The binder covered a stretch of β-sheet on a SnoaL-like domain-containing protein from leotiomyceta, together with neighbouring loops and a helix near the target's C-terminus. This surface was largely hydrophobic, with charged side chains around its edges. The binder, a 66-residue miniprotein, lay across it as two helices.

Target sequence: MSGLDLATSQTEWPTTPVPDAVKKFIDEFFIVMDNNTPDAGERLAADFFTPTASFTITGGTYVGTEEIKISRIAAWKVVTSRAHRYLKVYTCKEDASDLLTIGLADMGLINGKTLQGNFISRIVFEDVNAPYGELRMKLFQAWGDSGPLIRALQEGQ

Starting binder sequence: GESREEFVRELRADVEQFLDAMFEFLDELKRAGGDDDDEFIEELEEFLEEQEKQIKEAIREFVEES

Modelled complex:
Amino acid sequence: MSGLDLATSQTEWPTTPVPDAVKKFIDEFFIVMDNNTPDAGERLAADFFTPTASFTITGGTYVGTEEIKISRIAAWKVVTSRAHRYLKVYTCKEDASDLLTIGLADMGLINGKTLQGNFISRIVFEDVNAPYGELRMKLFQAWGDSGPLIRALQEGQ
Amino acid sequence: GESREEFVRELRADVEQFLDAMFEFLDELKRAGGDDDDEFIEELEEFLEEQEKQIKEAIREFVEES
Repeated sequence: MSGLDLATSQTEWPTTPVPDAVKKFIDEFFIVMDNNTPDAGERLAADFFTPTASFTITGGTYVGTEEIKISRIAAWKVVTSRAHRYLKVYTCKEDASDLLTIGLADMGLINGKTLQGNFISRIVFEDVNAPYGELRMKLFQAWGDSGPLIRALQEGQ
Repeated sequence: GESREEFVRELRADVEQFLDAMFEFLDELKRAGGDDDDEFIEELEEFLEEQEKQIKEAIREFVEES
């Protein structure tokens, strides 16, 4: 995947240094979140979250490995494509272990319409200094602006 | 470096802009809706109020735990 297509390729980062491993982790996380594959939930639980992590998305909160594994089953019911981008990242921690983000999601729908919507997310790492491949979130929360989605679904009827 | 006061002000402005956009869509539906839309509008309003509550709690925790 080229660097220009990654979730953080054009992100405005805070002046507090964010480790490159964290940026790569976020890019890989959204590759899994934005692609409709049979193993997406398994990969989320195994590669991105701690065993007791909390994962909040539209539709609810999933806590722990087994709930996170099944969190993507409904994700593609009306949405056929996704591309998330972080526009701006904030942190109040000097090690950047707790991030608040402002982003855009581009979506394609089963009715043929496309849309772009804003979202906010929060990420908290278990150990932000863990070696690459061992980084895990203990918390991920995301809230999207449902207006563009509802409008696009209504227009496609 | 940006001062903490300016940082928090900028963050709050970004969040308020997001929340305003979310609720403007609800207002748009209320202005355009007929009788058949009342139950949907009420459900959407409850959903958006819960989303707002969750966002505000997350922001509070994010800022206060620095």

All structures and binding outcomes here were predicted by computer, and none was measured. Each design was made from, and compared with, the best so far, called the baseline. Replacements are always in the binder, and the residues they contact are the target's.

## Design 1: position 32

Ala32→Glu changed a first-helix residue that had no lasting contact with the target. The complex was predicted to be tighter, and this design became the baseline. Glu32 formed a salt bridge with Arg151 on the target's helix, and the added charge pairing probably explained the gain.

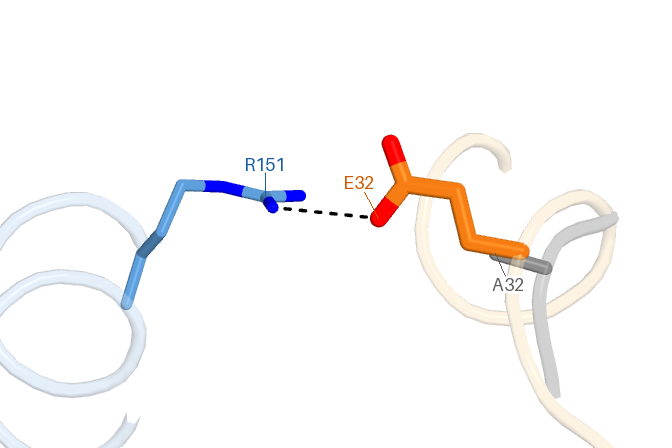
Ala32→Glu beside target Arg151, with the old side chain in gray, the new one in orange and target residues in blue. Throughout, dashed lines are the polar contacts of just the one model drawn; the discussion ignores those that don't recur across predictions.

## Design 2: position 18

Phe18→Gly removed a first-helix ring that lay against Asn118, Phe119, Ile120, Gly144 and Asp145. Predicted affinity was about the same, and the baseline stood. Glycine only grazed Asn118, but the binder's Met22 now reached Ile120 and Gly144, which may have compensated for the missing ring.

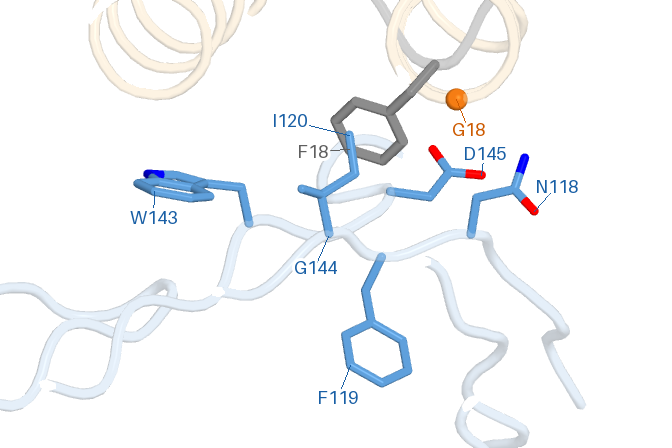
Phe18→Gly with target Asn118, Phe119, Ile120, Gly144 and Asp145.

## Design 3: positions 51 and 62

Gln51→Lys and Phe62→Trp both altered the second helix. Gln51 had brushed Trp143, while Phe62 sat among Tyr90, Thr91, Cys92, Asp98, Leu99 and Leu100. The variant was predicted to bind far less strongly and was dropped. It could not be placed reliably on the target. Tryptophan may have been too large for the pocket, although the lysine could also have contributed.

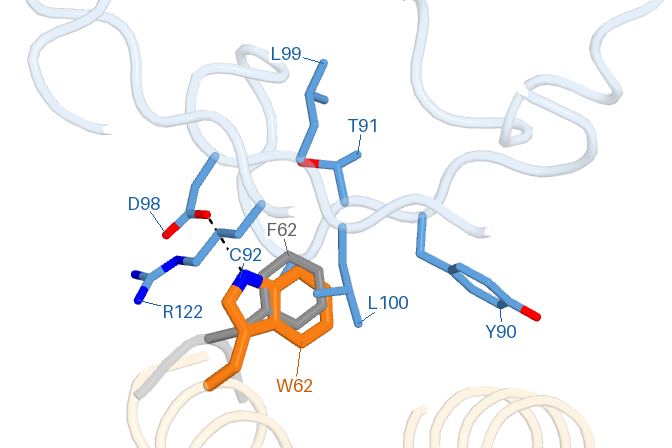
Phe62→Trp among target Tyr90, Thr91, Cys92, Asp98, Leu99 and Leu100.

## Design 4: positions 29 and 62

Here Phe62→Trp, in the same pocket, was paired with Leu29→Phe, at a first-helix position without steady target contact. The modelled complex was far weaker than the baseline, which was kept. Again no dependable arrangement emerged. The shared tryptophan was the likeliest cause, though it was never tested alone.

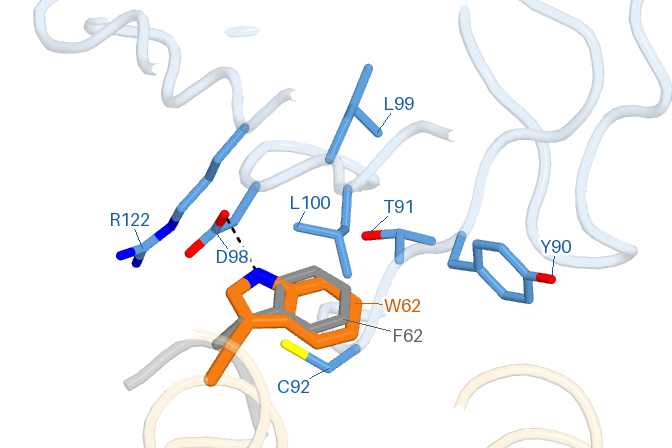
Phe62→Trp in the target pocket around Tyr90, Cys92 and Leu100.

## Design 5: positions 20 and 66

Asp20→Asn changed a first-helix residue away from the interface, and Ser66→Ala changed the terminal residue, which rested against Cys92. Computed affinity was essentially retained, and neither was adopted. Asn20 stayed clear of the target and Ala66 kept the Cys92 contact, suggesting that the serine hydroxyl mattered little.

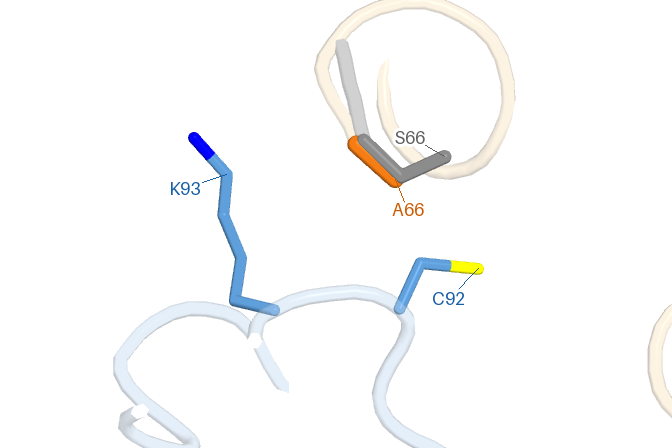
Ser66→Ala beside target Cys92 and Lys93.

## Design 6: positions 11 and 63

Leu11→Tyr replaced a first-helix side chain lying against Tyr90 and Leu100, and Val63→Ile enlarged a second-helix one that skimmed Cys92. Binding was predicted to be far weaker, and the pair was discarded. No trustworthy complex was obtained. A bulky, polar-tipped tyrosine may have fitted poorly where leucine had sat, but the two effects were not separated.

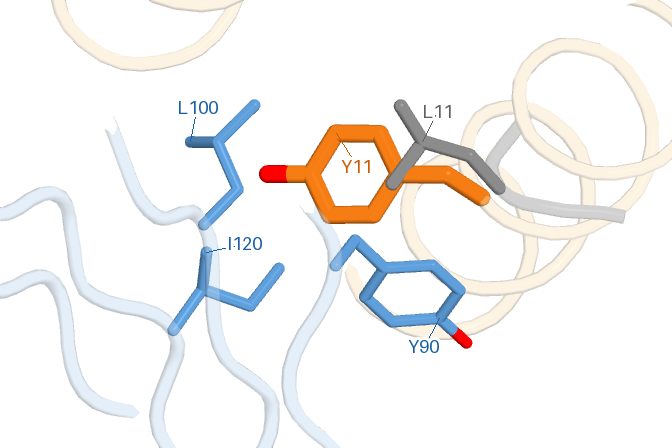
Leu11→Tyr near target Tyr90, Leu100 and Ile120.

## Design 7: positions 48 and 55

Leu48→Tyr and Ile55→Leu lay in the second helix, where Leu48 had no regular partner and Ile55 touched Trp143. The complex was predicted to be tighter, and both entered the baseline. Tyr48 lay against Asp145 and hydrogen-bonded to it, while Leu55 reached Ile120 as well as Trp143. Either the new polar contact or fuller hydrophobic coverage of the sheet could have helped. Arg151 now paired with the binder's Asp37 rather than with Glu28 or Glu32.

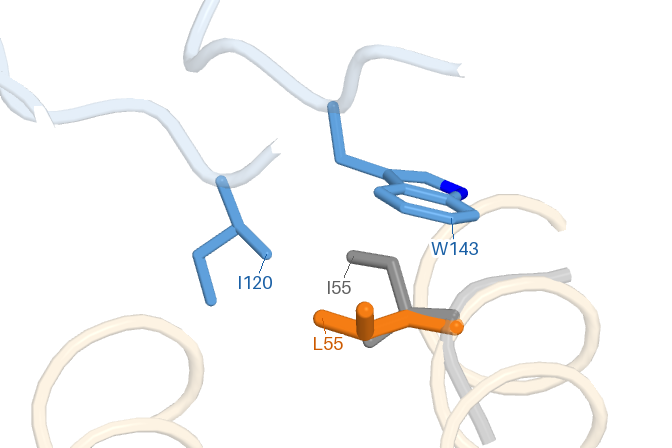
Ile55→Leu with target Ile120 and Trp143.

## Design 8: positions 29, 48, 55 and 61

This design combined Leu29→Phe, Tyr48→Trp, Leu55→Phe and Glu61→Leu. Leu29 had by now come to touch Arg151, Tyr48 bonded to Asp145, Leu55 covered Ile120 and Trp143, and Glu61 formed a salt bridge with Arg122. Predicted affinity fell sharply, and the baseline stood. With no reliable structure to inspect, crowding by larger rings and loss of polar partners both remained possible explanations.

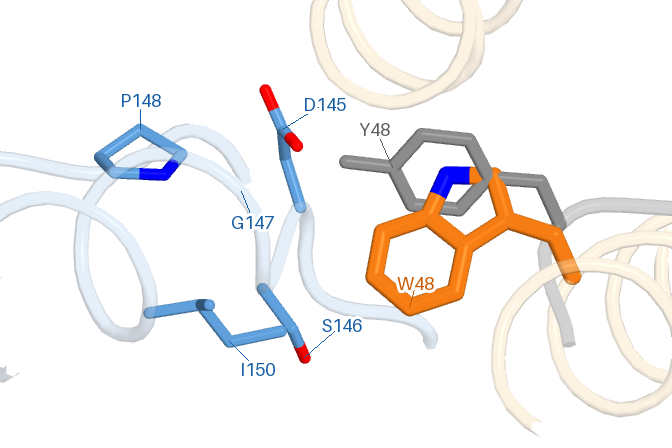
Tyr48→Trp near target Asp145, Ser146, Gly147, Pro148 and Ile150.

## Design 9: positions 7, 14, 37 and 40

Phe7→Leu and Asp14→Phe in the first helix accompanied Asp37→Glu and Phe40→Met in the second. Phe7 had covered Tyr90, Thr91 and Cys92, and Asp14 had a salt bridge to Lys88 and a hydrogen bond to Tyr90. Asp37 paired with Arg151, and Phe40 touched Ile150.

The variant was predicted to bind far less strongly and was set aside. Phe14 lay against Ile102, Asn118 and Ile120 but could make neither polar bond. Leu7 and Met40 kept only glancing contacts, and Glu37 left Arg151 to the binder's Glu32. The loss of Asp14's bonds was one plausible cause among several.

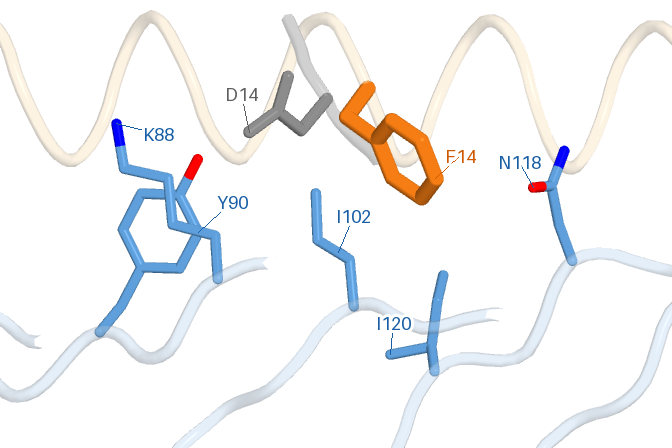
Asp14→Phe with target Lys88, Tyr90, Ile102, Asn118 and Ile120.

## Design 10: positions 40 and 61

Phe40→His replaced the ring against Ile150, and Glu61→Leu removed the charge facing Arg122. The modelled complex was weaker, and neither was kept. The more polar His40 had no stable contact, and Leu61 scarcely reached Arg122. Each residue seemed less suited to its neighbour, so either could have contributed.

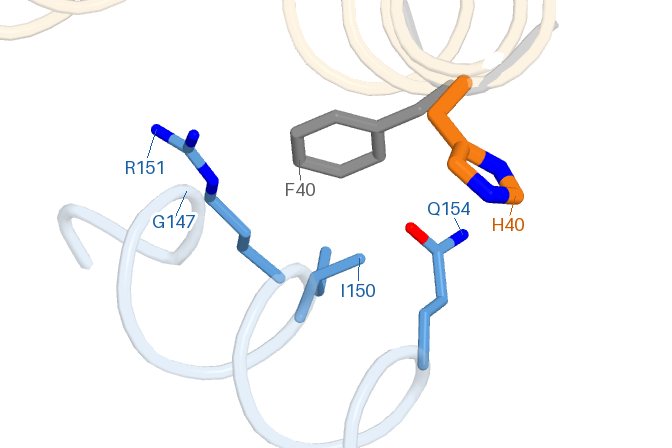
Phe40→His near target Gly147, Ile150, Arg151 and Gln154.

## Design 11: position 61

Glu61→Gln, made alone, neutralised the partner of Arg122. Predicted affinity was about unchanged, as was the choice of baseline. Gln61 hydrogen-bonded to the arginine, and the binder's Glu65 also lost its salt bridge there. A neutral polar partner apparently sufficed.

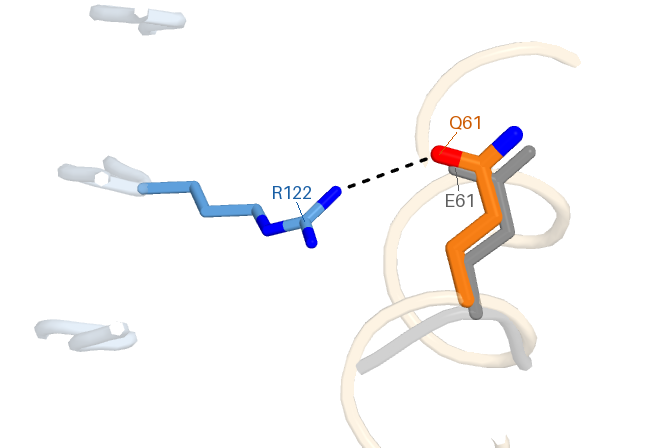
Glu61→Gln beside target Arg122.

## Design 12: positions 7 and 62

Phe7→His and Phe62→Tyr made both rings around Tyr90, Thr91 and Cys92 more polar. Binding was computed to be far weaker, and the design was dropped. His7 hydrogen-bonded to the backbone of Thr91, and Tyr62 to that of Tyr90, Thr91 and Cys92, while losing touch with Leu99. The new bonds did not explain the decline; perhaps they failed to repay the cost of burying polar groups.

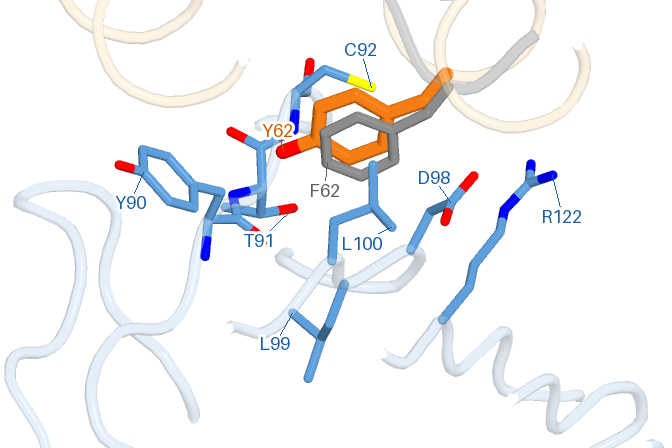
Phe62→Tyr among target Tyr90, Thr91, Cys92, Asp98, Leu99 and Leu100.

## Design 13: positions 58 and 65

Ala58→Phe enlarged a second-helix residue against Trp143. Glu65→Ala shortened one that paired with Arg122, lay near the like-charged Asp98 and bonded through backbone to Lys93. The complex was predicted to be less tight, and the baseline stood. Phe58 found no partner beyond Trp143, Ala65 only brushed Lys93, and the binder's Glu61 lost its salt bridge. Leaving Arg122 without either partner may have been costly.

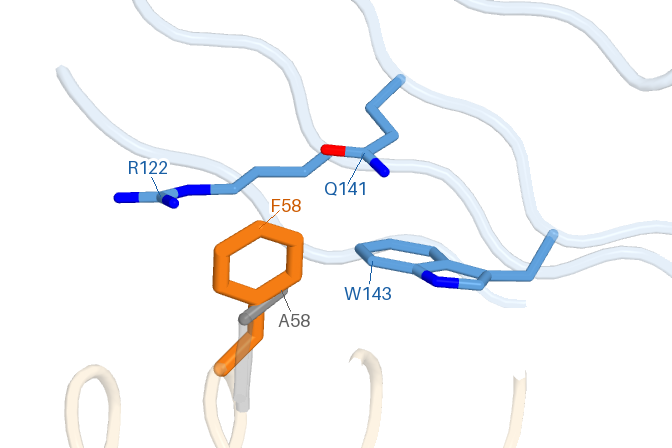
Ala58→Phe near target Arg122, Gln141 and Trp143.

## Design 14: positions 4, 7, 8 and 22

Arg4→Ile, Phe7→Glu, Val8→Ile and Met22→Gln all lay in the first helix. Arg4 had grazed Cys92, Phe7 covered Tyr90, Thr91 and Cys92, Val8 had no steady contact, and Met22 touched Asp145.

Predicted affinity improved, and all four joined the baseline. Glu7 lay against Pro14, Thr15 and Tyr90 and hydrogen-bonded to the side chain and backbone of Thr15. Ile8 took over contact with Cys92, while Ile4 just reached Thr16. Gln22 stayed against Asp145 and bonded to the backbone of Gly144. Polar bonds to the loops, with Cys92 still covered, plausibly explained the gain, though no replacement could be credited alone.

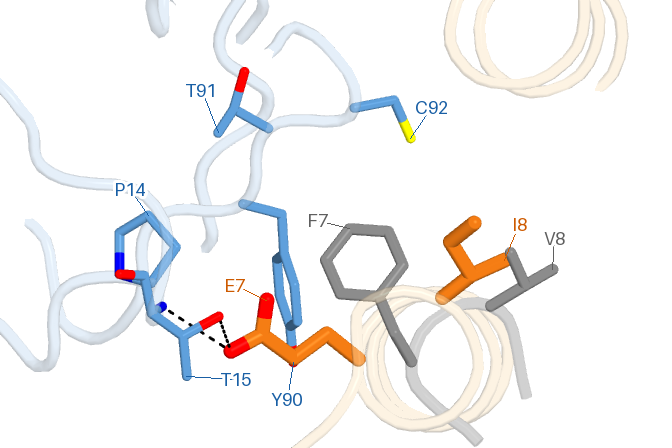
Phe7→Glu and Val8→Ile with target Pro14, Thr15, Tyr90, Thr91 and Cys92.

## Design 15: positions 37 and 62

Asp37→Tyr removed the charge paired with Arg151, and Phe62→Leu shrank the side chain in the pocket between Tyr90 and Leu100. The variant was predicted to bind less strongly and was discarded. Tyr37 hardly met Arg151, and Leu62 kept Cys92, Asp98 and Leu100 but lost Tyr90, Thr91 and Leu99. An underfilled pocket and a missing salt bridge were both credible causes.

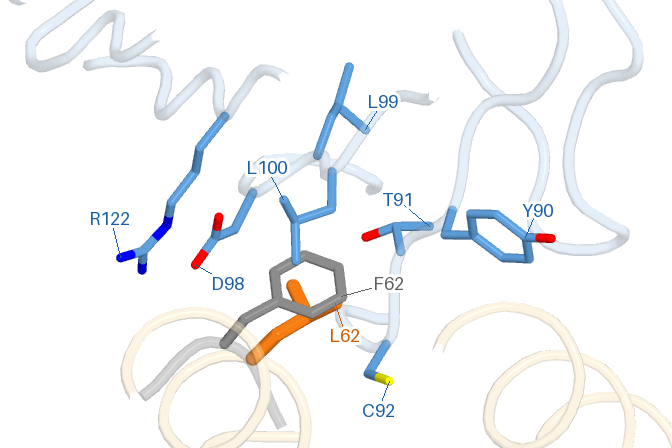
Phe62→Leu among target Tyr90, Thr91, Cys92, Asp98, Leu99 and Leu100.

## Design 16: position 65

Glu65→Lys reversed the charge of a residue that, in this baseline, had only its backbone hydrogen bond to Lys93. The modelled complex was about as tight, and the baseline was kept. The bond persisted, presumably because it did not depend on the side chain's charge.

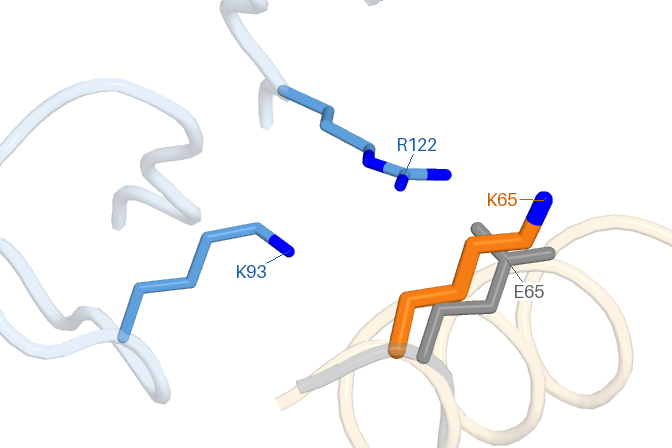
Glu65→Lys near target Lys93 and Arg122.

## Design 17: positions 2 and 40

Glu2→Lys changed an N-terminal loop residue that skimmed Thr15, and Phe40→Ile replaced the ring against Ile150 and Arg151. Computed affinity stayed about level, and neither was adopted. Lys2 gained a salt bridge with Glu12 and a backbone hydrogen bond to Thr15, whereas Ile40 only grazed Ile150 and Gln154. A gain and a loss may have cancelled, or neither may have mattered much.

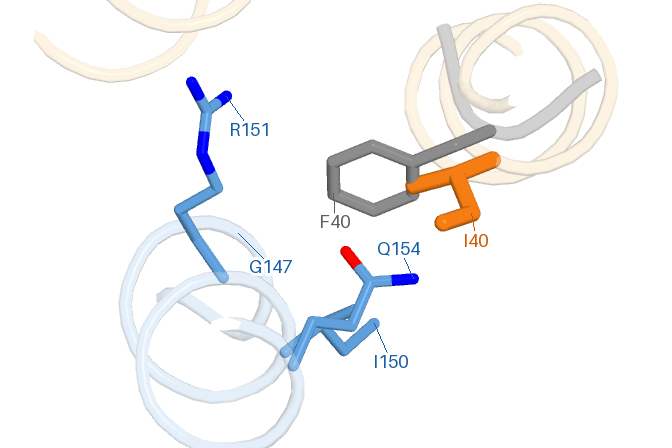
Phe40→Ile near target Gly147, Ile150, Arg151 and Gln154.

## Design 18: positions 11, 25, 44 and 58

This design combined Leu11→Ile, Phe25→Ile, Leu44→Tyr and Ala58→Met. Leu11 had touched Tyr90 and Leu100, Phe25 lay along Gly147, Pro148 and Arg151, Leu44 met Gly147, and Ala58 met Trp143.

Binding was predicted to be weaker, and the baseline stood. Ile11 kept its partners, Tyr44 added a hydrogen bond to Asp145, and Met58 extended to Leu100 and Arg122. However, Ile25 lost the target's helix, and the binder's Glu7 lost Pro14 and Thr15. These losses may have outweighed the additions.

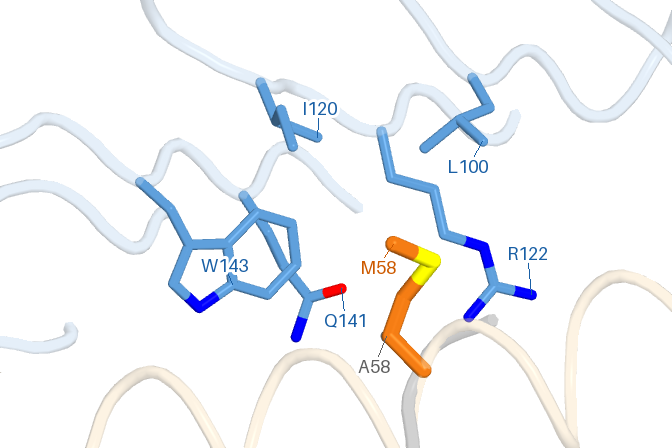
Ala58→Met with target Leu100, Ile120, Arg122, Gln141 and Trp143.

## The resulting binder and its target

Design 14 was the best overall, with a confidently modelled interface and far better predicted binding than the start. It carried Arg4→Ile, Phe7→Glu, Val8→Ile, Met22→Gln, Ala32→Glu, Leu48→Tyr and Ile55→Leu.

Final binder sequence: GESIEEEIRELRADVEQFLDAQFEFLDELKREGGDDDDEFIEELEEFYEEQEKQLKEAIREFVEES

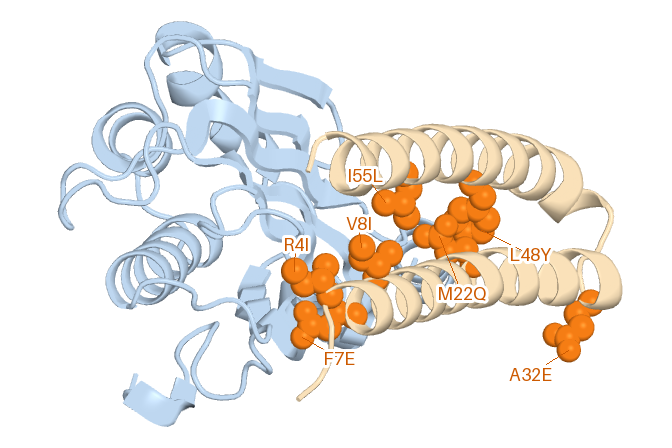
The whole final complex, with the target in pale blue, the binder in pale orange and side chains that differ from the start as orange spheres.

The predictions favored closely fitting hydrophobic side chains over the sheet: binder Phe62 in the pocket around Tyr90, Cys92 and Leu100, Leu11 and Ile8 nearby, and Leu55 and a small Ala58 against Trp143. Phe25 and Phe40 covered the target's helix. Phe18, despite its broad contacts, appeared dispensable while Met22 could stand in.

Around this core they favored polar partners: Glu7 for the target's Thr15, Asp14 for Lys88 and Tyr90, Gln22 and Tyr48 for the Gly144–Asp145 loop, an acidic residue for Arg151, and glutamate or glutamine at position 61 for Arg122. Positions 20, 65 and 66 tolerated some change.

They disfavored designs that replaced Phe62 with a larger, smaller or more polar residue, added bulk at positions 11 or 58, or put hydrophobic residues at 14 or 61. Each of these came with other replacements, so the individual cautions remained inferences.